# Reading a nanobody interface on a staphylococcal NUDIX protein

A phenylalanine, set just after a pair of prolines on a target loop, is the landmark of this binding site. The target is a NUDIX domain-containing protein from Staphylococcus, possibly a single domain of it, and the binder is a 119-residue nanobody.

Target sequence: MQKTNLIPIFDRNFKNILMCKRINPPFKNMYNLIGGKVEESESLKSSVYREMLEEISLTCDDVILHPIMDITYYQDKQQIYVYSGILNKNYIPPANYEQSLYWIDLQSNFNDLDIFAGNGNLYHILKQSSYILKGV

Starting nanobody: EVQLVESGGGVVQPGGSLRLSCAASGFTFSIPVMSWVRQAPGKGPEWVSSVNRRGSNTDYADSVKGRFTISRDNSKNTLYLQMNSLRPEDTALYYCAKYKGFINSYTRSSQGTLVTVSS

Numbering runs sequentially along each chain, without an antibody scheme. All structures and binding changes here are computed by a model, and none is measured.

Initially, binder V33, W47, Y99 and Y106 cover the target's P25–F27 loop. Binder F102 sits among largely nonpolar residues, while R54 and K98 form salt bridges with target D114 and D76, respectively. Each step alters the parent, the best design so far, and is compared with it.

## 1. F27N

Binder F27 only grazes target Q75. What happens if it becomes asparagine?

Result: Predicted affinity is far lower. The variant cannot be placed reliably. The faint contact does not explain this, but the ring may support the nanobody's own loop structure.

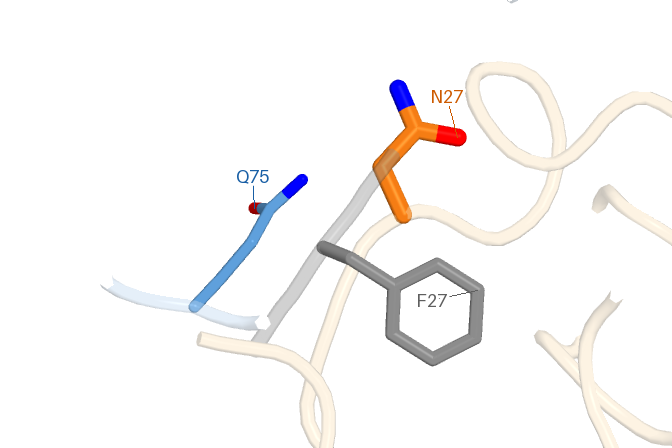
F27N is laid onto the parent's pose near target Q75, with the old side chain gray, the new one orange and the target blue. The close-ups each come from a single predicted structure, whose polar contacts are dashed; the text follows the consensus of the predictions, so the two can differ.

## 2. I103S

Binder I103 rests against target T4 and Q78. How does a small, polar serine compare?

Result: The swap is predicted to be neutral, and the parent stays. Serine just brushes target F27 and Q78, suggesting that isoleucine's packing is dispensable or offset by adjustments elsewhere.

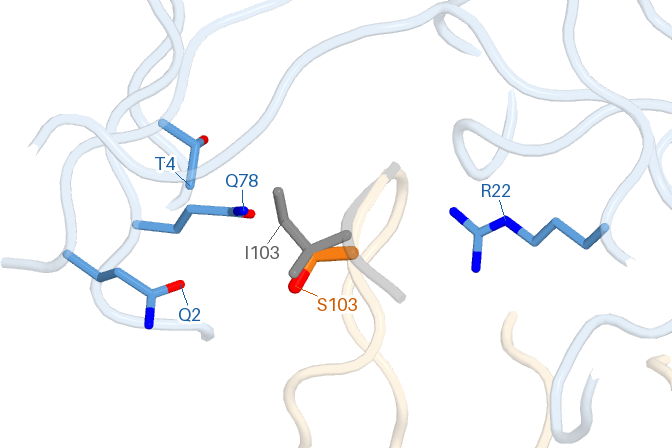
I103S is shown with target Q2, T4, R22 and Q78.

## 3. K100Y

Binder K100 lies against target D76. What does tyrosine do here?

Result: The variant comes out far behind in the prediction, with no dependable pose. A flexible, positive lysine probably suits this acidic spot better than a bulky ring.

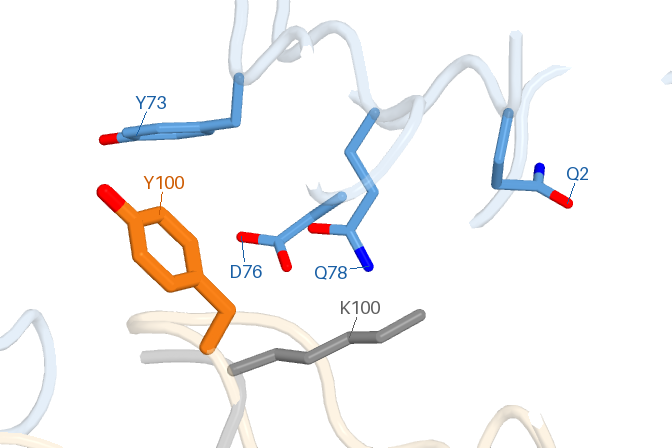
K100Y is shown with target Q2, Y73, D76 and Q78.

## 4. F102L

Binder F102 nestles among target L6, I80, A117, G118, N121, L122 and I125, and its backbone hydrogen-bonds to target N32. How does leucine fare?

Result: This is a poorer predicted binder. Its placement is uncertain, but leucine may fill the pocket less fully than the broad aromatic ring.

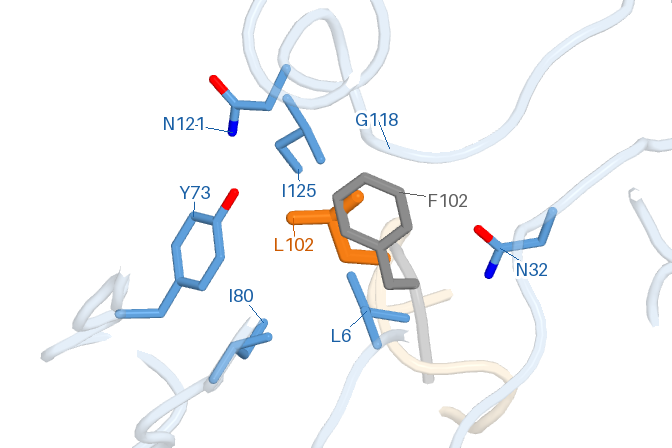
F102L appears among target L6, N32, I80, N121 and I125.

## 5. R53H

Binder R53 leans on target L113. What follows a swap to histidine?

Result: Predicted affinity is higher, and R53H enters the parent. Histidine touches both L113 and D114 of the target, so a compact ring may fit this loop better than a long, mobile chain.

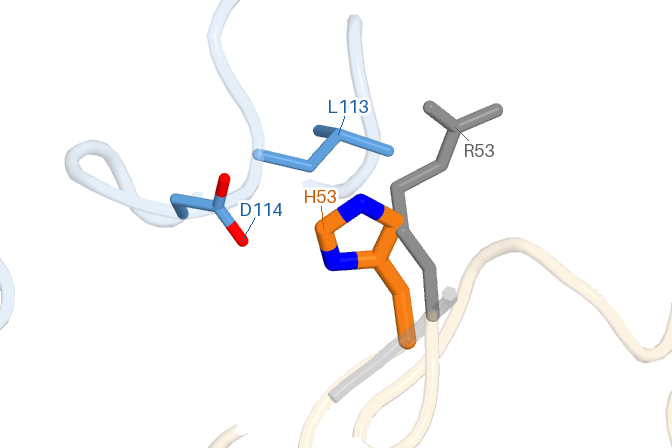
R53H is shown beside target L113 and D114.

## 6. Y99V

Binder Y99 now covers target P26 and F27. What is the effect of valine?

Result: Predicted affinity is essentially unchanged, and the parent keeps tyrosine. Valine retains that packing and adds a backbone hydrogen bond to target N119, while binder G101 loses its bond to target G118. Gains and losses may cancel.

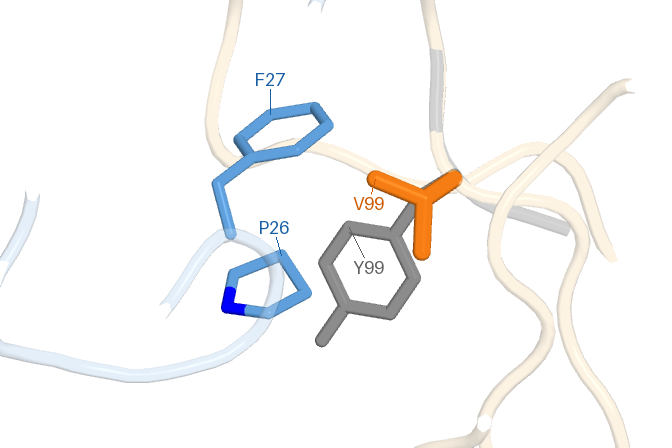
Y99V is shown beside target P26 and F27.

## 7. F27I, I31Q and V33L

Binder F27 skims target Q75, binder I31 meets target N119, and binder V33 contacts the target's own F27. How do these swaps fare together?

Result: They bring a large predicted loss. No reliable pose emerges, so the cause is unresolved, although removing the binder's F27 ring echoes step 1.

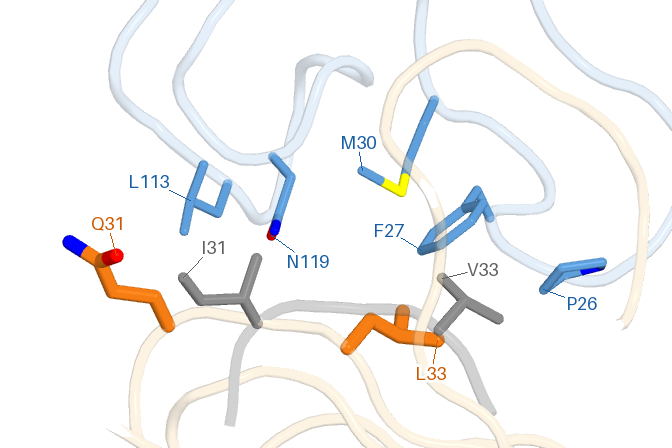
V33L and I31Q appear with target P26, F27, M30, L113 and N119.

## 8. P32N, F102D and I103Y

Binder P32 scarcely reaches target N119, F102 fills the nonpolar pocket, and I103 touches target T4. What does this combination do?

Result: It comes out behind in the prediction. The pose shifts, with binder D102 hydrogen-bonding to target Q78 and N32, and Y103 lying against target A117 and G118. Binder N32 stays marginal. Lost pocket packing is a plausible cost, though no swap is isolated.

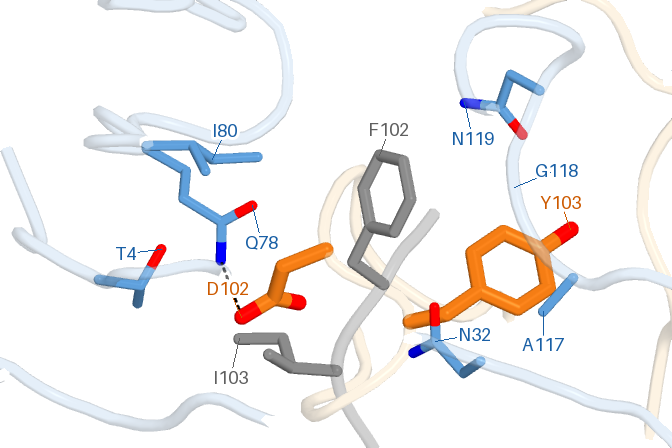
F102D and I103Y appear with target T4, N32, Q78, I80, A117 and G118.

## 9. N52Y, R54Y and K100E

Binder N52 hydrogen-bonds to target D114, and R54 forms a salt bridge with it. Binder K100 touches target Q78 and D76, bonding to the latter's backbone. What follows when all three change?

Result: The set is predicted to be strongly deleterious, and its docking is uncertain. Removing positive charges and adding a negative one near target aspartates probably spoils the charge match.

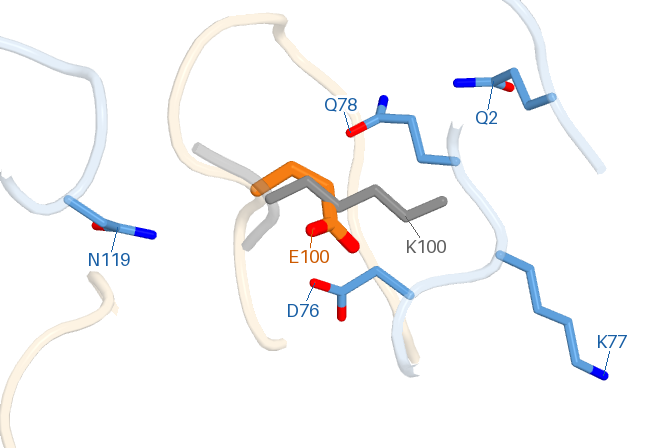
K100E is shown with target Q2, D76, K77, Q78 and N119.

## 10. G101F

Binder G101 shares a backbone-to-backbone hydrogen bond with target G118. What does adding a phenylalanine side chain do?

Result: Predicted affinity is lower. The ring reaches target Y73, N119 and N121, and the backbone bonds to target Q78 instead. Glycine may allow a close approach that the extra packing cannot replace.

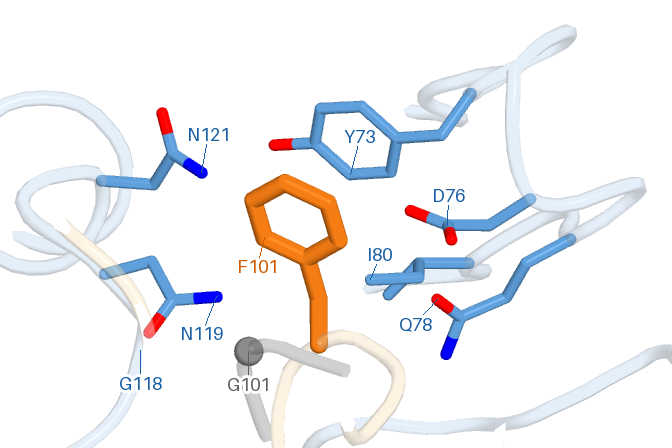
G101F appears among target Y73, Q78, G118, N119 and N121.

## 11. D59Y

Binder D59 makes only glancing contact with target P25 and K28. How does tyrosine compare?

Result: The swap brings a predicted gain and joins R53H in the parent. Tyrosine settles against both residues, probably because its ring offers a broad surface to the proline and the lysine's hydrocarbon stem.

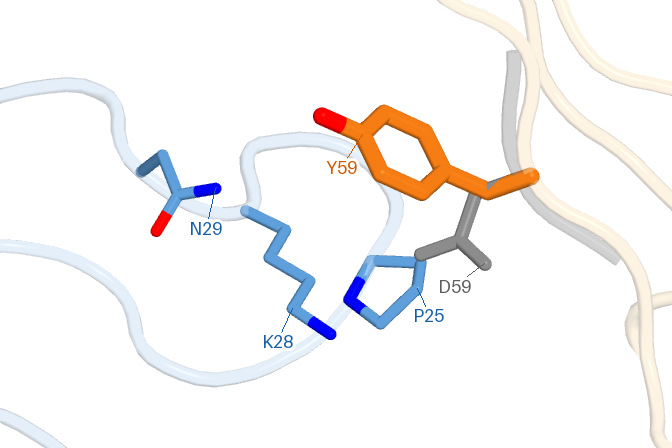
D59Y is shown with target P25, K28 and N29.

## 12. F102I

In this parent, binder F102 contacts target L6, G118, N121, L122 and I125. What happens with isoleucine?

Result: The variant is a far poorer predicted binder and lacks a trustworthy pose. A smaller side chain that branches next to the backbone likely has the wrong shape for the pocket.

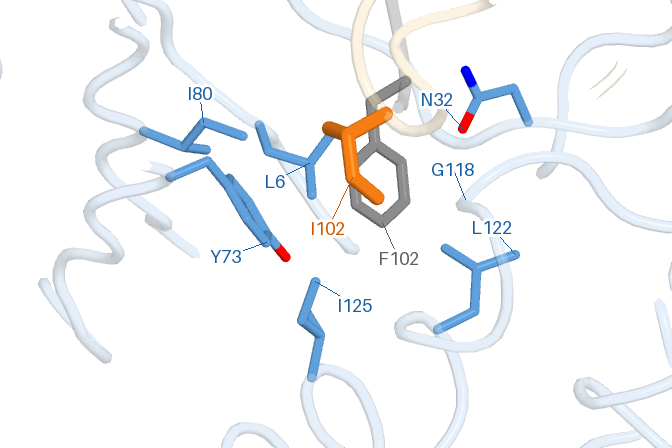
F102I appears among target L6, I80, G118, L122 and I125.

## 13. V33I, S56M and Y106W

Binder V33 sits against target P26 and F27, S56 grazes target D114, and Y106 currently has no consistent contact. What does enlarging all three do?

Result: The variant comes out ahead in the prediction and becomes the parent. Binder I33 contacts target F27 and M30, W106 covers target P26 and F27, and M56 finds no steady partner. Fuller enclosure of target F27 may explain the gain, but no single swap can be credited.

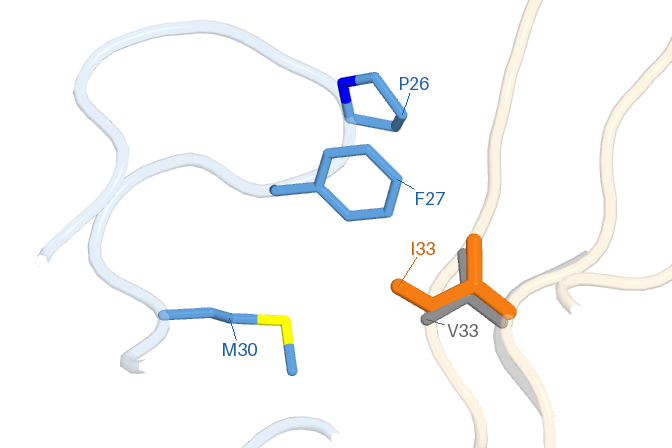
V33I is shown with target P26, F27 and M30.

## 14. F102L

Binder F102 still occupies the pocket lined by target L6, I80, L122 and I125. How does leucine fare in the updated parent?

Result: It is again predicted to be deleterious. This time leucine is placed in the pocket, keeps the same neighbors and adds target Y73. Touching the same residues apparently does not mean fitting them as snugly.

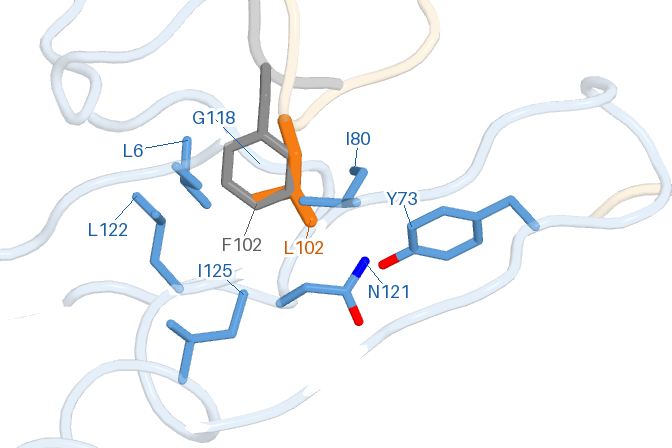
F102L appears among target L6, Y73, I80, L122 and I125.

## 15. F27W, S50F and S105D

Binder F27 and S50 lightly brush target Q75 and P26, respectively, while S105 hydrogen-bonds to target Q2. What is the joint effect of these swaps?

Result: There is a large predicted loss. Binder W27 still only skims target Q75, and D105 trades the Q2 bond for contact with target K37. Binder F50 meets target P26, while Y59 loses P26 and K28. Crowding at that loop may contribute, though the swaps cannot be separated.

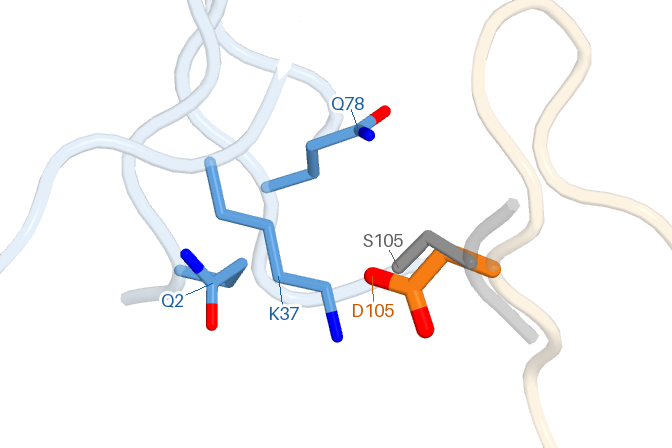
S105D is shown with target Q2, K37 and Q78.

## What the predictions favor

The best design comes from step 13 and carries V33I, R53H, S56M, D59Y and Y106W. Its interface is modelled with confidence, and its predicted affinity is far higher than the starting nanobody's.

Final nanobody: EVQLVESGGGVVQPGGSLRLSCAASGFTFSIPIMSWVRQAPGKGPEWVSSVNHRGMNTYYADSVKGRFTISRDNSKNTLYLQMNSLRPEDTALYYCAKYKGFINSWTRSSQGTLVTVSS

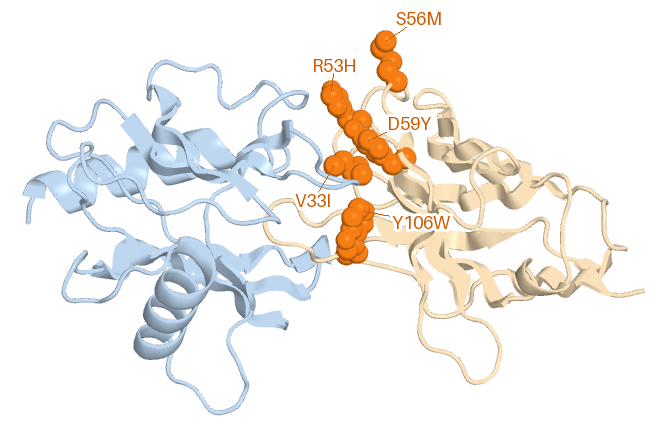
The final complex shows the target in pale blue, the binder in pale orange and the side chains that differ from the start as orange spheres.

The predictions favor phenylalanine at binder position 102, filling the target's L6, I80, L122 and I125 pocket, with glycine beside it at 101. Around the target's P25–F27 loop they favor nonpolar surface: tyrosine at binder 59 and, tested only within a group, isoleucine at 33 and tryptophan at 106. Histidine suits binder 53, and positive side chains at 54, 98 and 100 appear to complement target D114 and D76, although 98 is never varied.

Binder positions 99 and 103 tolerate the smaller residues tried. The predictions argue against aliphatic or charged replacements at 102, bulk at 101 and removing positive charge near the target's aspartates. They also favor keeping binder F27: despite its faint contact, every variant that replaces it falls far behind.